The surface that the binder covered on the bacterial ribonuclease VapC combined hydrophobic side chains from strands and helices with a scattering of arginines and glutamates. The binder, a 65-residue miniprotein, engaged it through two helices and nearby loops.

Target sequence: MAFLFNTDAISELLRPRPNLSYVHWLRMLPREEQFTTAVVIGELYKGAYRSQVTHRHITNIEHRILPAVTVLPYDVATAKVFGQVRARLEEAGTILADADLQIAATAIYHGLELVTGNLRHFSRIPGLRINTILADSRSDG

Starting binder: VSDLPPDAPGAEVRRARRHYREMRELAERTGDPEALYTGFPGQPPPDLENAVIDLAAVVDALAAD

Here is the predicted structure of the unmutated complex.
């Protein structure tokens, strides 16, 4: 099984004390199973440029995160999935951020399991497989 | 026009998985850690100090800061 890590799942690793159960689970994964999207990387850069310590965050992204994970593009194939999912959610009256749907569409297109702590947001997206390790670890406190 | 998916859904993921597996196997076979720094096409070149890092290793690297 291969995994797509959303912004929340990657940001957890940048915290002073990342959740131990989540990190222990990560140590079990071979490098070739670890993916994210350019959309997530864009959100990480946005956070860096809004920070008071921009240069440190840029260094962390470029020298720690980018070598550690395979970044999938947001391209025409994933945009097609995004459009299909967006239309279904709008017919159901469900509003989600574009970035969240772009990330989910990438996971759906490539058959990846999404790793996120935000189960409520993503559970509403049809066809999306969700890994619950991070959310479960956080609810134990 | 090469913007279309080259094959079925998941093909890019399968190619990336093969690439990093082969890099790891090559580094083990040769004893040459620089084999691990061969990046997957379409990604930034890896930092030599970080080319073999997975997401768990990010935690270790930041703790050493």
């Amino acid at each position: 099984m291969a995994f797509l890590f959303n912004t929340d799942a990657i940001s957890e690793l940048l915290r002073p004390r990342p959740n131990l159960s989540y990190v222990h689970w990560l140590r079990m994964l071979p490098r070739e199973e670890q993916f994210t999207t350019a959309v997530v990387i864009g959100e990480l850069y946005k956070g860096a440029y809004r920070s008071q310590v921009t240069h440190r965050h840029i260094t962390n992204i470029e020298h720690r995160i980018l070598p550690a994970v395979t970044v999938l593009p947001y391209d025409v194939a994933t945009a097609k999935v995004f459009g299909q999912v967006r239309a279904r959610l709008e017919e159901a009256g469900t509003i989600l951020a574009d970035a969240d749907l772009q990330i989910a569409a990438t996971a759906i297109y490539h058959g990846l399991e999404l790793v996120t702590g935000n189960l409520r947001h993503f559970s509403r997206i049809p066809g999306l497989r969700i890994n619950t390790i991070l959310a479960d670890s956080r609810s134990d406190g | 026009v090469s913007d279309l998916p080259p094959d079925a859904p998941g093909a890019e993921v399968r190619r990336a998985r093969r690439h990093y597996r082969e890099m790891r196997e090559l580094a083990e076979r040769t004893g040459d850690p620089e084999a691990l720094y061969t990046g997957f096409p379409g990604q930034p070149p890896p930092d030599l100090e970080n080319a073999v890092i997975d997401l768990a290793a990010v935690v270790d690297a930041l703790a050493a800061d």

The binder's first helix lay across target Glu32, Phe35 and Leu72. Its third helix set Leu55 among target Phe5, Leu13, Leu26 and Val69, and Val59 against target Leu13, Pro18 and Val23. All structures and binding changes here came from computational predictions, and none was measured. Each design was made from and compared with the reference, the best design so far, initially the starting binder.

Per the model, p.Asp54Tyr + p.Leu55His + p.Ala56Tyr probably impaired recognition of the target severely. Binder Asp54 had rested on target Arg31, Leu55 in its hydrophobic pocket, and Ala56 against target Leu26 and Arg27. The variant could not be placed reliably, so I can only suspect that a polar histidine flanked by bulky rings fitted poorly.

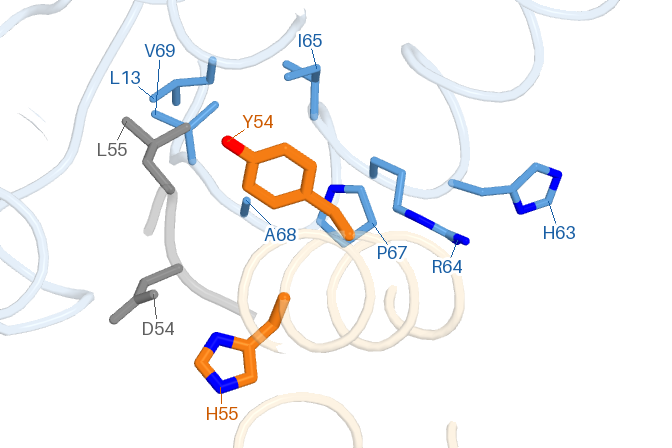
Binder p.Leu55His and p.Asp54Tyr on the earlier pose, old side chains gray and new ones orange, with target residues including Leu13, Ile65 and Val69 in blue. Here and below, any dashes link polar atoms that lie close in one sampled model; the text counts only contacts that most of the models share.

The predicted effect of p.Tyr20Ala + p.Leu55Tyr + p.Ala56Lys on affinity was strongly detrimental. No trustworthy pose emerged. Binder Tyr20 had hydrogen-bonded to target Arg31, which an alanine side chain cannot do. Crowding of the leucine's pocket, or a lysine near target Arg27, could equally have contributed.

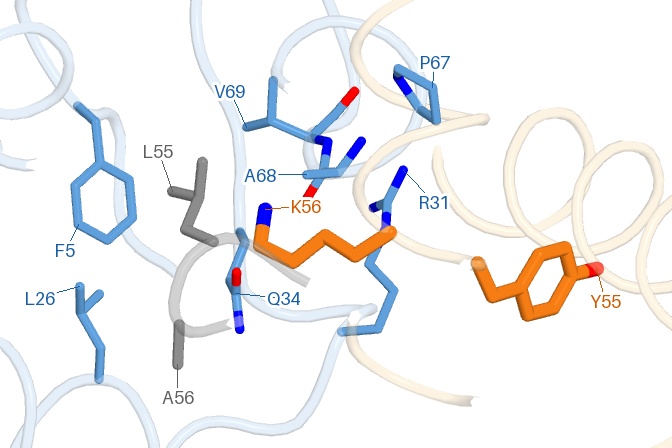
Binder p.Leu55Tyr and p.Ala56Lys on the earlier pose, with target Phe5, Leu26, Arg31 and Gln34.

The p.Gly10Ser + p.Leu55Glu + p.Ala61Ser variant was predicted to bind worse. Binder Gly10 had only grazed target Tyr109 and His110, while Ala61 had leaned on target Arg64. Burying a carboxylate in place of Leu55 seemed the likeliest cost, though the new arrangement was too uncertain to check.

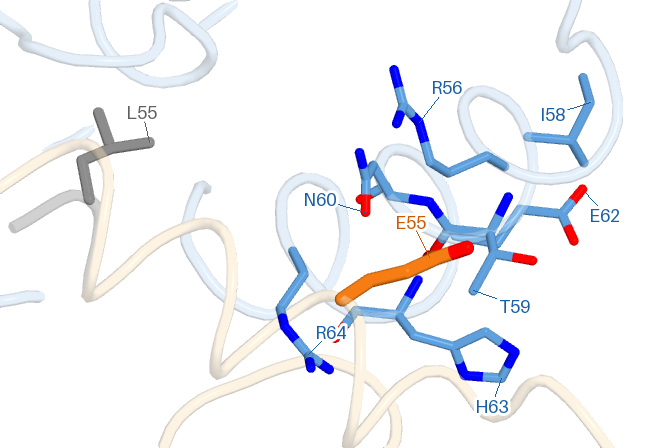
Binder p.Leu55Glu on the earlier pose, with target Asn60, His63 and Arg64.

In the model, p.Asp54Glu probably weakened recognition. The binder's loop aspartate had lain against target Arg31, and glutamate kept the charge while adding a methylene. Side-chain length may therefore have mattered, but there was no dependable structure to show how.

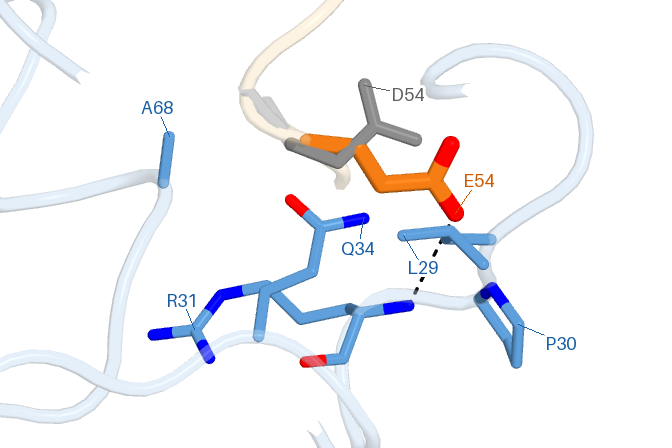
Binder p.Asp54Glu beside target Pro30, Arg31 and Gln34.

For p.Leu55Ile, the computed effect on affinity was a large loss. Besides filling its pocket, binder Leu55 had made a backbone hydrogen bond to target Gln34; the variant had no convincing placement. Isoleucine is just as large and greasy but branches closer to the backbone, which suggested that the pocket selected for shape.

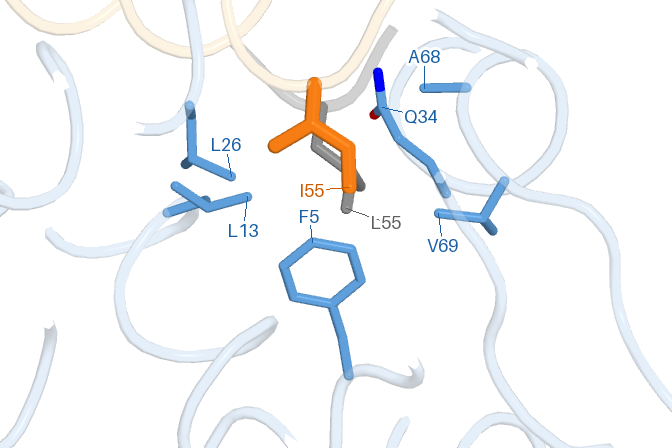
Binder p.Leu55Ile among target Phe5, Leu13, Leu26 and Val69.

The p.Glu12Tyr variant was expected to bind far better, and it became the reference. In the binder's first helix, both the glutamate and the tyrosine lay against target Leu72 and Pro73. With the partners unchanged, my reading was that an aromatic ring covered this nonpolar patch more comfortably than a carboxylate, which is costly to strip of water.

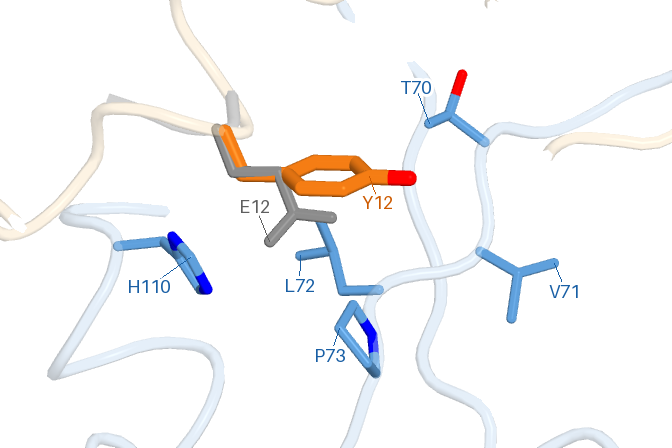
Binder p.Glu12Tyr with target Leu72, Pro73 and His110.

According to the model, p.Gln43Gly + p.Pro46Val + p.Val52Ala probably damaged recognition badly. Glycine gave up binder Gln43's packing on target Thr70 and Val71 and its hydrogen bond to the Val71 backbone. Binder Ala52 only brushed target Arg64 and Ala68, where valine had packed. New contacts, from binder Val46 to target Pro67 and from binder Asp47 and Asn50 to target His63, apparently did not compensate.

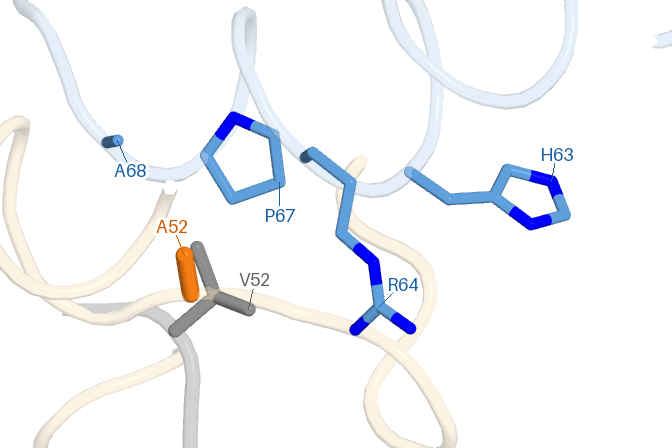
Binder p.Val52Ala with target His63, Arg64, Pro67 and Ala68.

The modelled effect of p.Met23Arg + p.Leu62Ile + p.Asp65Glu on affinity was beneficial, and all three joined Tyr12 in the reference. Binder position 23 had no lasting target contact before or after. Binder Ile62 still met target Leu14 and Arg64, and Glu65 preserved the salt bridge to that arginine, while binder Tyr12 lost touch with target Pro73. These contacts did not explain the gain, and no single mutation could be credited.

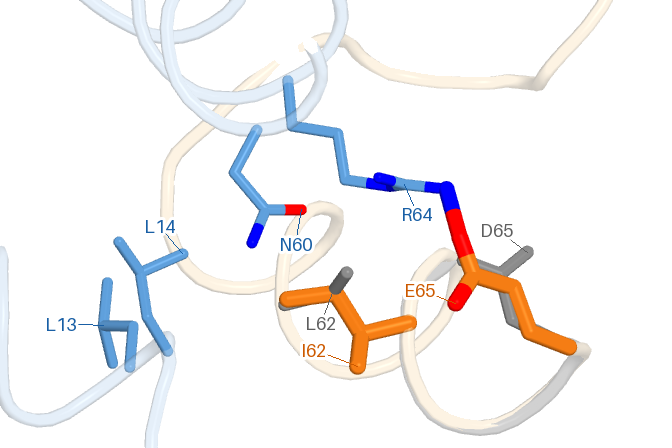
Binder p.Leu62Ile and p.Asp65Glu with target Leu14 and Arg64.

The p.Pro46Val variant was predicted to bind much worse. The binder's proline had merely skimmed target Pro67, and valine found no stable partner. Binder Val52 left target Ala68, although binder Asp54 and Leu55 gained packing. So large a cost at so marginal a contact suggested that proline's ring was holding the loop in shape.

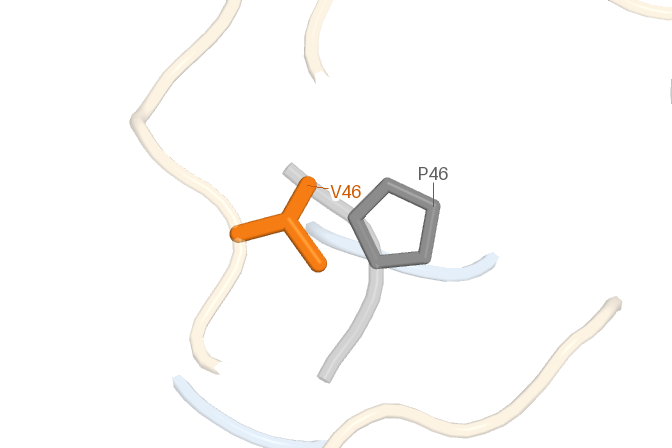
Binder p.Pro46Val, with the old binder superimposed on the new pose and no target residue near enough to draw.

Per the model, p.Ala8Asp + p.Gln43Gly + p.Ile62Leu probably impaired recognition greatly, and the complex could not be modelled with confidence. Binder Ala8 had scarcely reached target Tyr109, and position 62 simply reverted to leucine. Removing binder Gln43's hold on target Thr70 and Val71 was again a plausible cause, though that mutation was not tested alone.

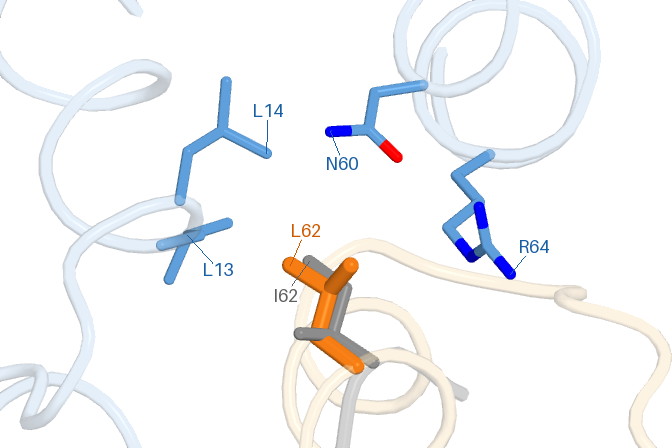
Binder p.Ile62Leu with target Leu13, Leu14 and Arg64.

The expected effect of p.Val52Pro on affinity was detrimental. In the binder's loop, proline kept valine's contact with target Arg64 but lost target Ala68. Packing appeared elsewhere, including binder Ala51 on target Pro67, so the restricted backbone may have nudged the loop into a less favorable position.

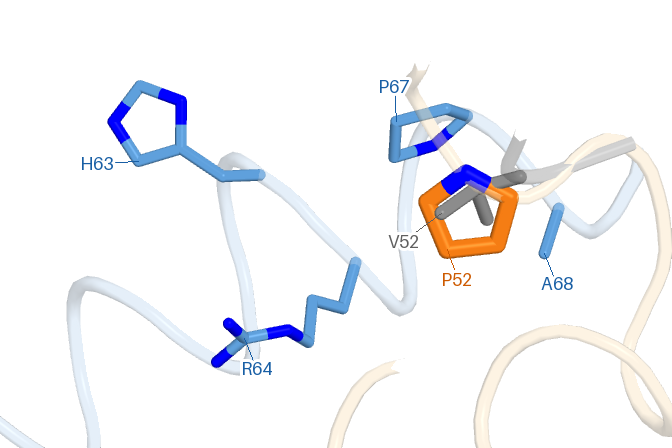
Binder p.Val52Pro near target Arg64, Pro67 and Ala68.

The p.Tyr20Trp variant probably bound worse, by the model's estimate. The larger ring in the binder's first helix stayed against target Arg31 and Glu32 and added a hydrogen bond to target Thr70. The contacts left the loss unexplained, though a new hydrogen bond need not help when it replaces bonds to water.

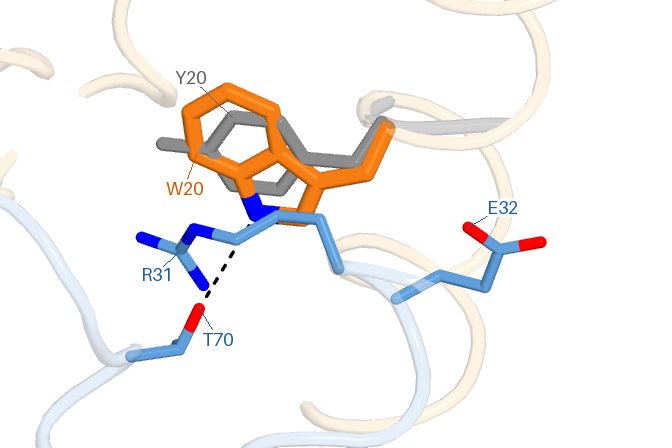
Binder p.Tyr20Trp with target Arg31, Glu32 and Thr70.

As modelled, p.Asp3Thr + p.Pro44Leu + p.Val59Ser probably reduced recognition sharply. Binder position 3 remained off the interface, and Leu44 touched target Leu66 as proline had. Binder Ser59, however, kept only target Val23, losing Leu13 and Pro18. A small hydroxyl group on that hydrophobic patch was the obvious suspect, although losing a loop proline could also have mattered.

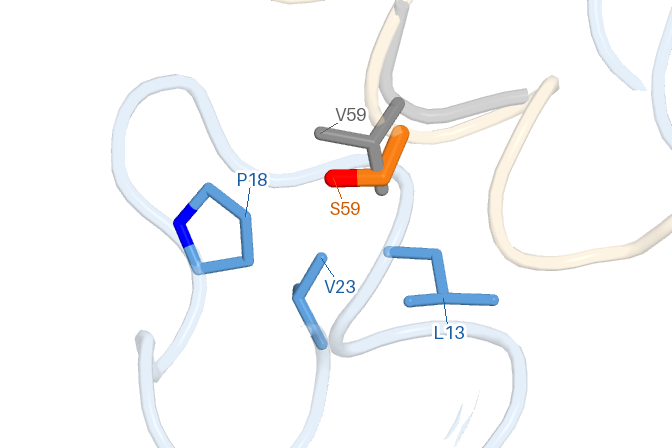
Binder p.Val59Ser facing target Leu13, Pro18 and Val23.

For p.Pro46Gln, the predicted effect on affinity was strongly detrimental. Glutamine grazed target Pro67 just as proline had, but binder Val52 again lost target Ala68. A polar and a nonpolar replacement had now fared alike, strengthening the inference that the binder needed proline's backbone geometry here.

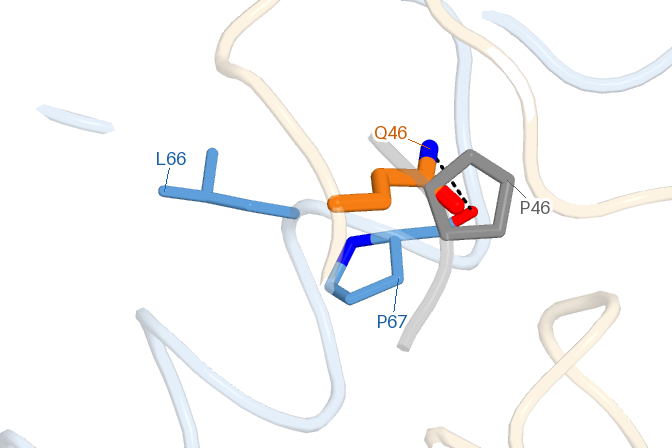
Binder p.Pro46Gln with target Leu66 and Pro67, the old binder superimposed on the new pose.

The p.Leu4Arg + p.Asp7Ser + p.Ala8Glu variant was computed to bind far worse. In the binder's N-terminal loop, positions 4 and 7 made no persistent target contact either way, while Glu8 gained a backbone hydrogen bond to target Tyr109. Binder Leu55 exchanged packing on target Leu26 for Gln34, hinting at an indirect shift, but the local contacts offered no explanation.

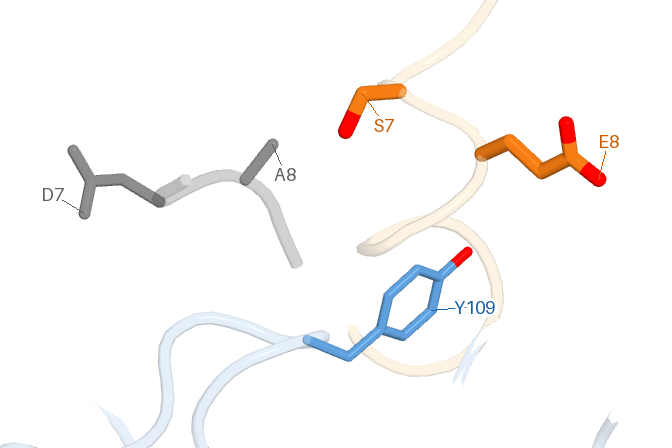
Binder p.Asp7Ser and p.Ala8Glu with target Tyr109, the old binder superimposed on the new pose.

In the model, p.Ala16Tyr probably impaired recognition severely. Alanine in the binder's first helix had sat against target Phe35; tyrosine also reached target Glu32 and hydrogen-bonded to Thr70. Despite gains elsewhere, binder Gln43, Pro44 and Val52 lost their packing on target Val71, Leu66 and Ala68, respectively. The ring seemed to have made room for itself at the loop's expense.

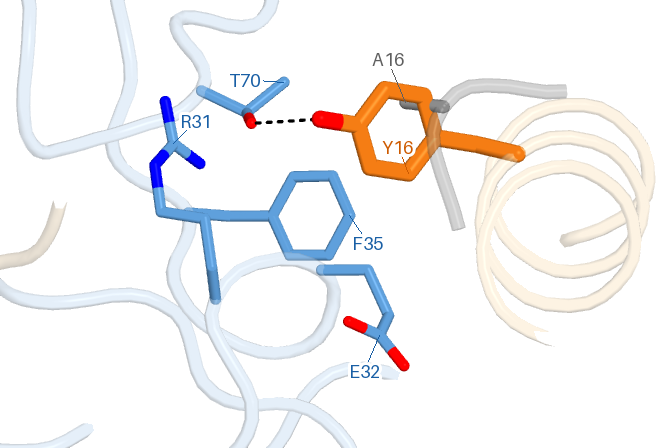
Binder p.Ala16Tyr with target Glu32, Phe35 and Thr70.

The computed effect of p.Pro46Val + p.Ile53Pro + p.Ile62Leu on affinity was detrimental. Binder Pro53, which has no amide hydrogen, lost isoleucine's backbone hydrogen bond to target Arg31, and binder Leu62 kept target Leu14 but not Arg64. The penalty was milder than for p.Pro46Val alone, perhaps because binder Asp47 and Asn50 picked up target His63.

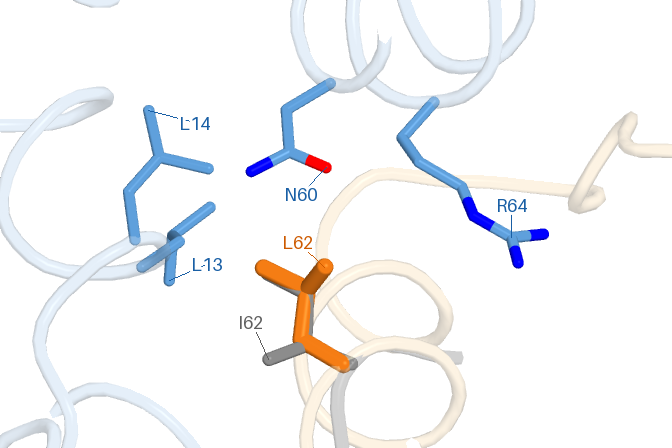
Binder p.Ile62Leu beside target Leu14, Asn60 and Arg64.

The p.Arg17Leu variant was predicted to bind much worse. Arginine had stretched from the binder's first helix across target Ala2, Glu32 and Phe35. Leucine offered neither that reach nor a positive charge near the target's glutamates, but without a reliable pose this explanation remained conjecture.

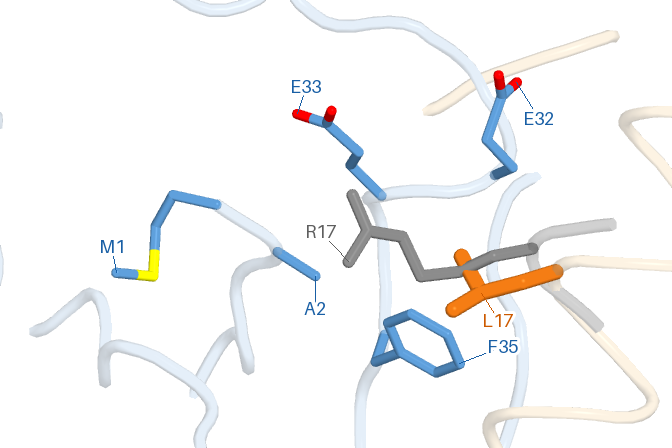
Binder p.Arg17Leu with target Ala2, Glu32, Glu33 and Phe35.

The best design overall carried p.Glu12Tyr + p.Met23Arg + p.Leu62Ile + p.Asp65Glu. It had a confidently modelled interface and was predicted to bind far better than the starting binder.

Final binder: VSDLPPDAPGAYVRRARRHYRERRELAERTGDPEALYTGFPGQPPPDLENAVIDLAAVVDAIAAE

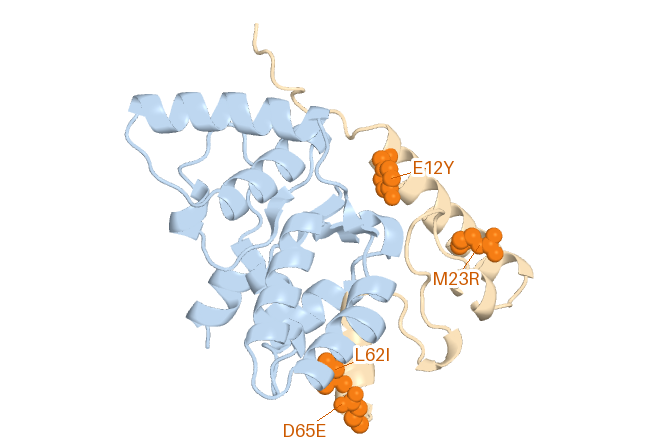
The whole final complex, with the target pale blue, the binder pale orange and the side chains that differ from the start as orange spheres.

For this target, the predictions favored close-fitting hydrophobic contacts with polar ones alongside. In the binder's first helix, that meant an aromatic Tyr12 over target Leu72, a small Ala16 against target Phe35, a long, basic Arg17 near target Glu32, and tyrosine in preference to tryptophan at position 20. In the third helix, it meant leucine specifically at 55 and probably a nonpolar residue at 59. Binder Ile62 and Glu65, both beside target Arg64, were favored as a set with Arg23. Binder Val13's hydrophobic packing, and the salt bridges from binder Arg24 and Asp60 to target Glu32 and Arg27, were also part of the interface but went untested.

Between these helices, the predictions favored keeping binder Pro46, Val52 and Asp54, and probably Gln43 with its hydrogen bond to the target backbone. They argued against polar side chains on the hydrophobic patches, substitutions likely to reshape the loop, and extra bulk at binder positions 16 and 20, even when it brought a new hydrogen bond.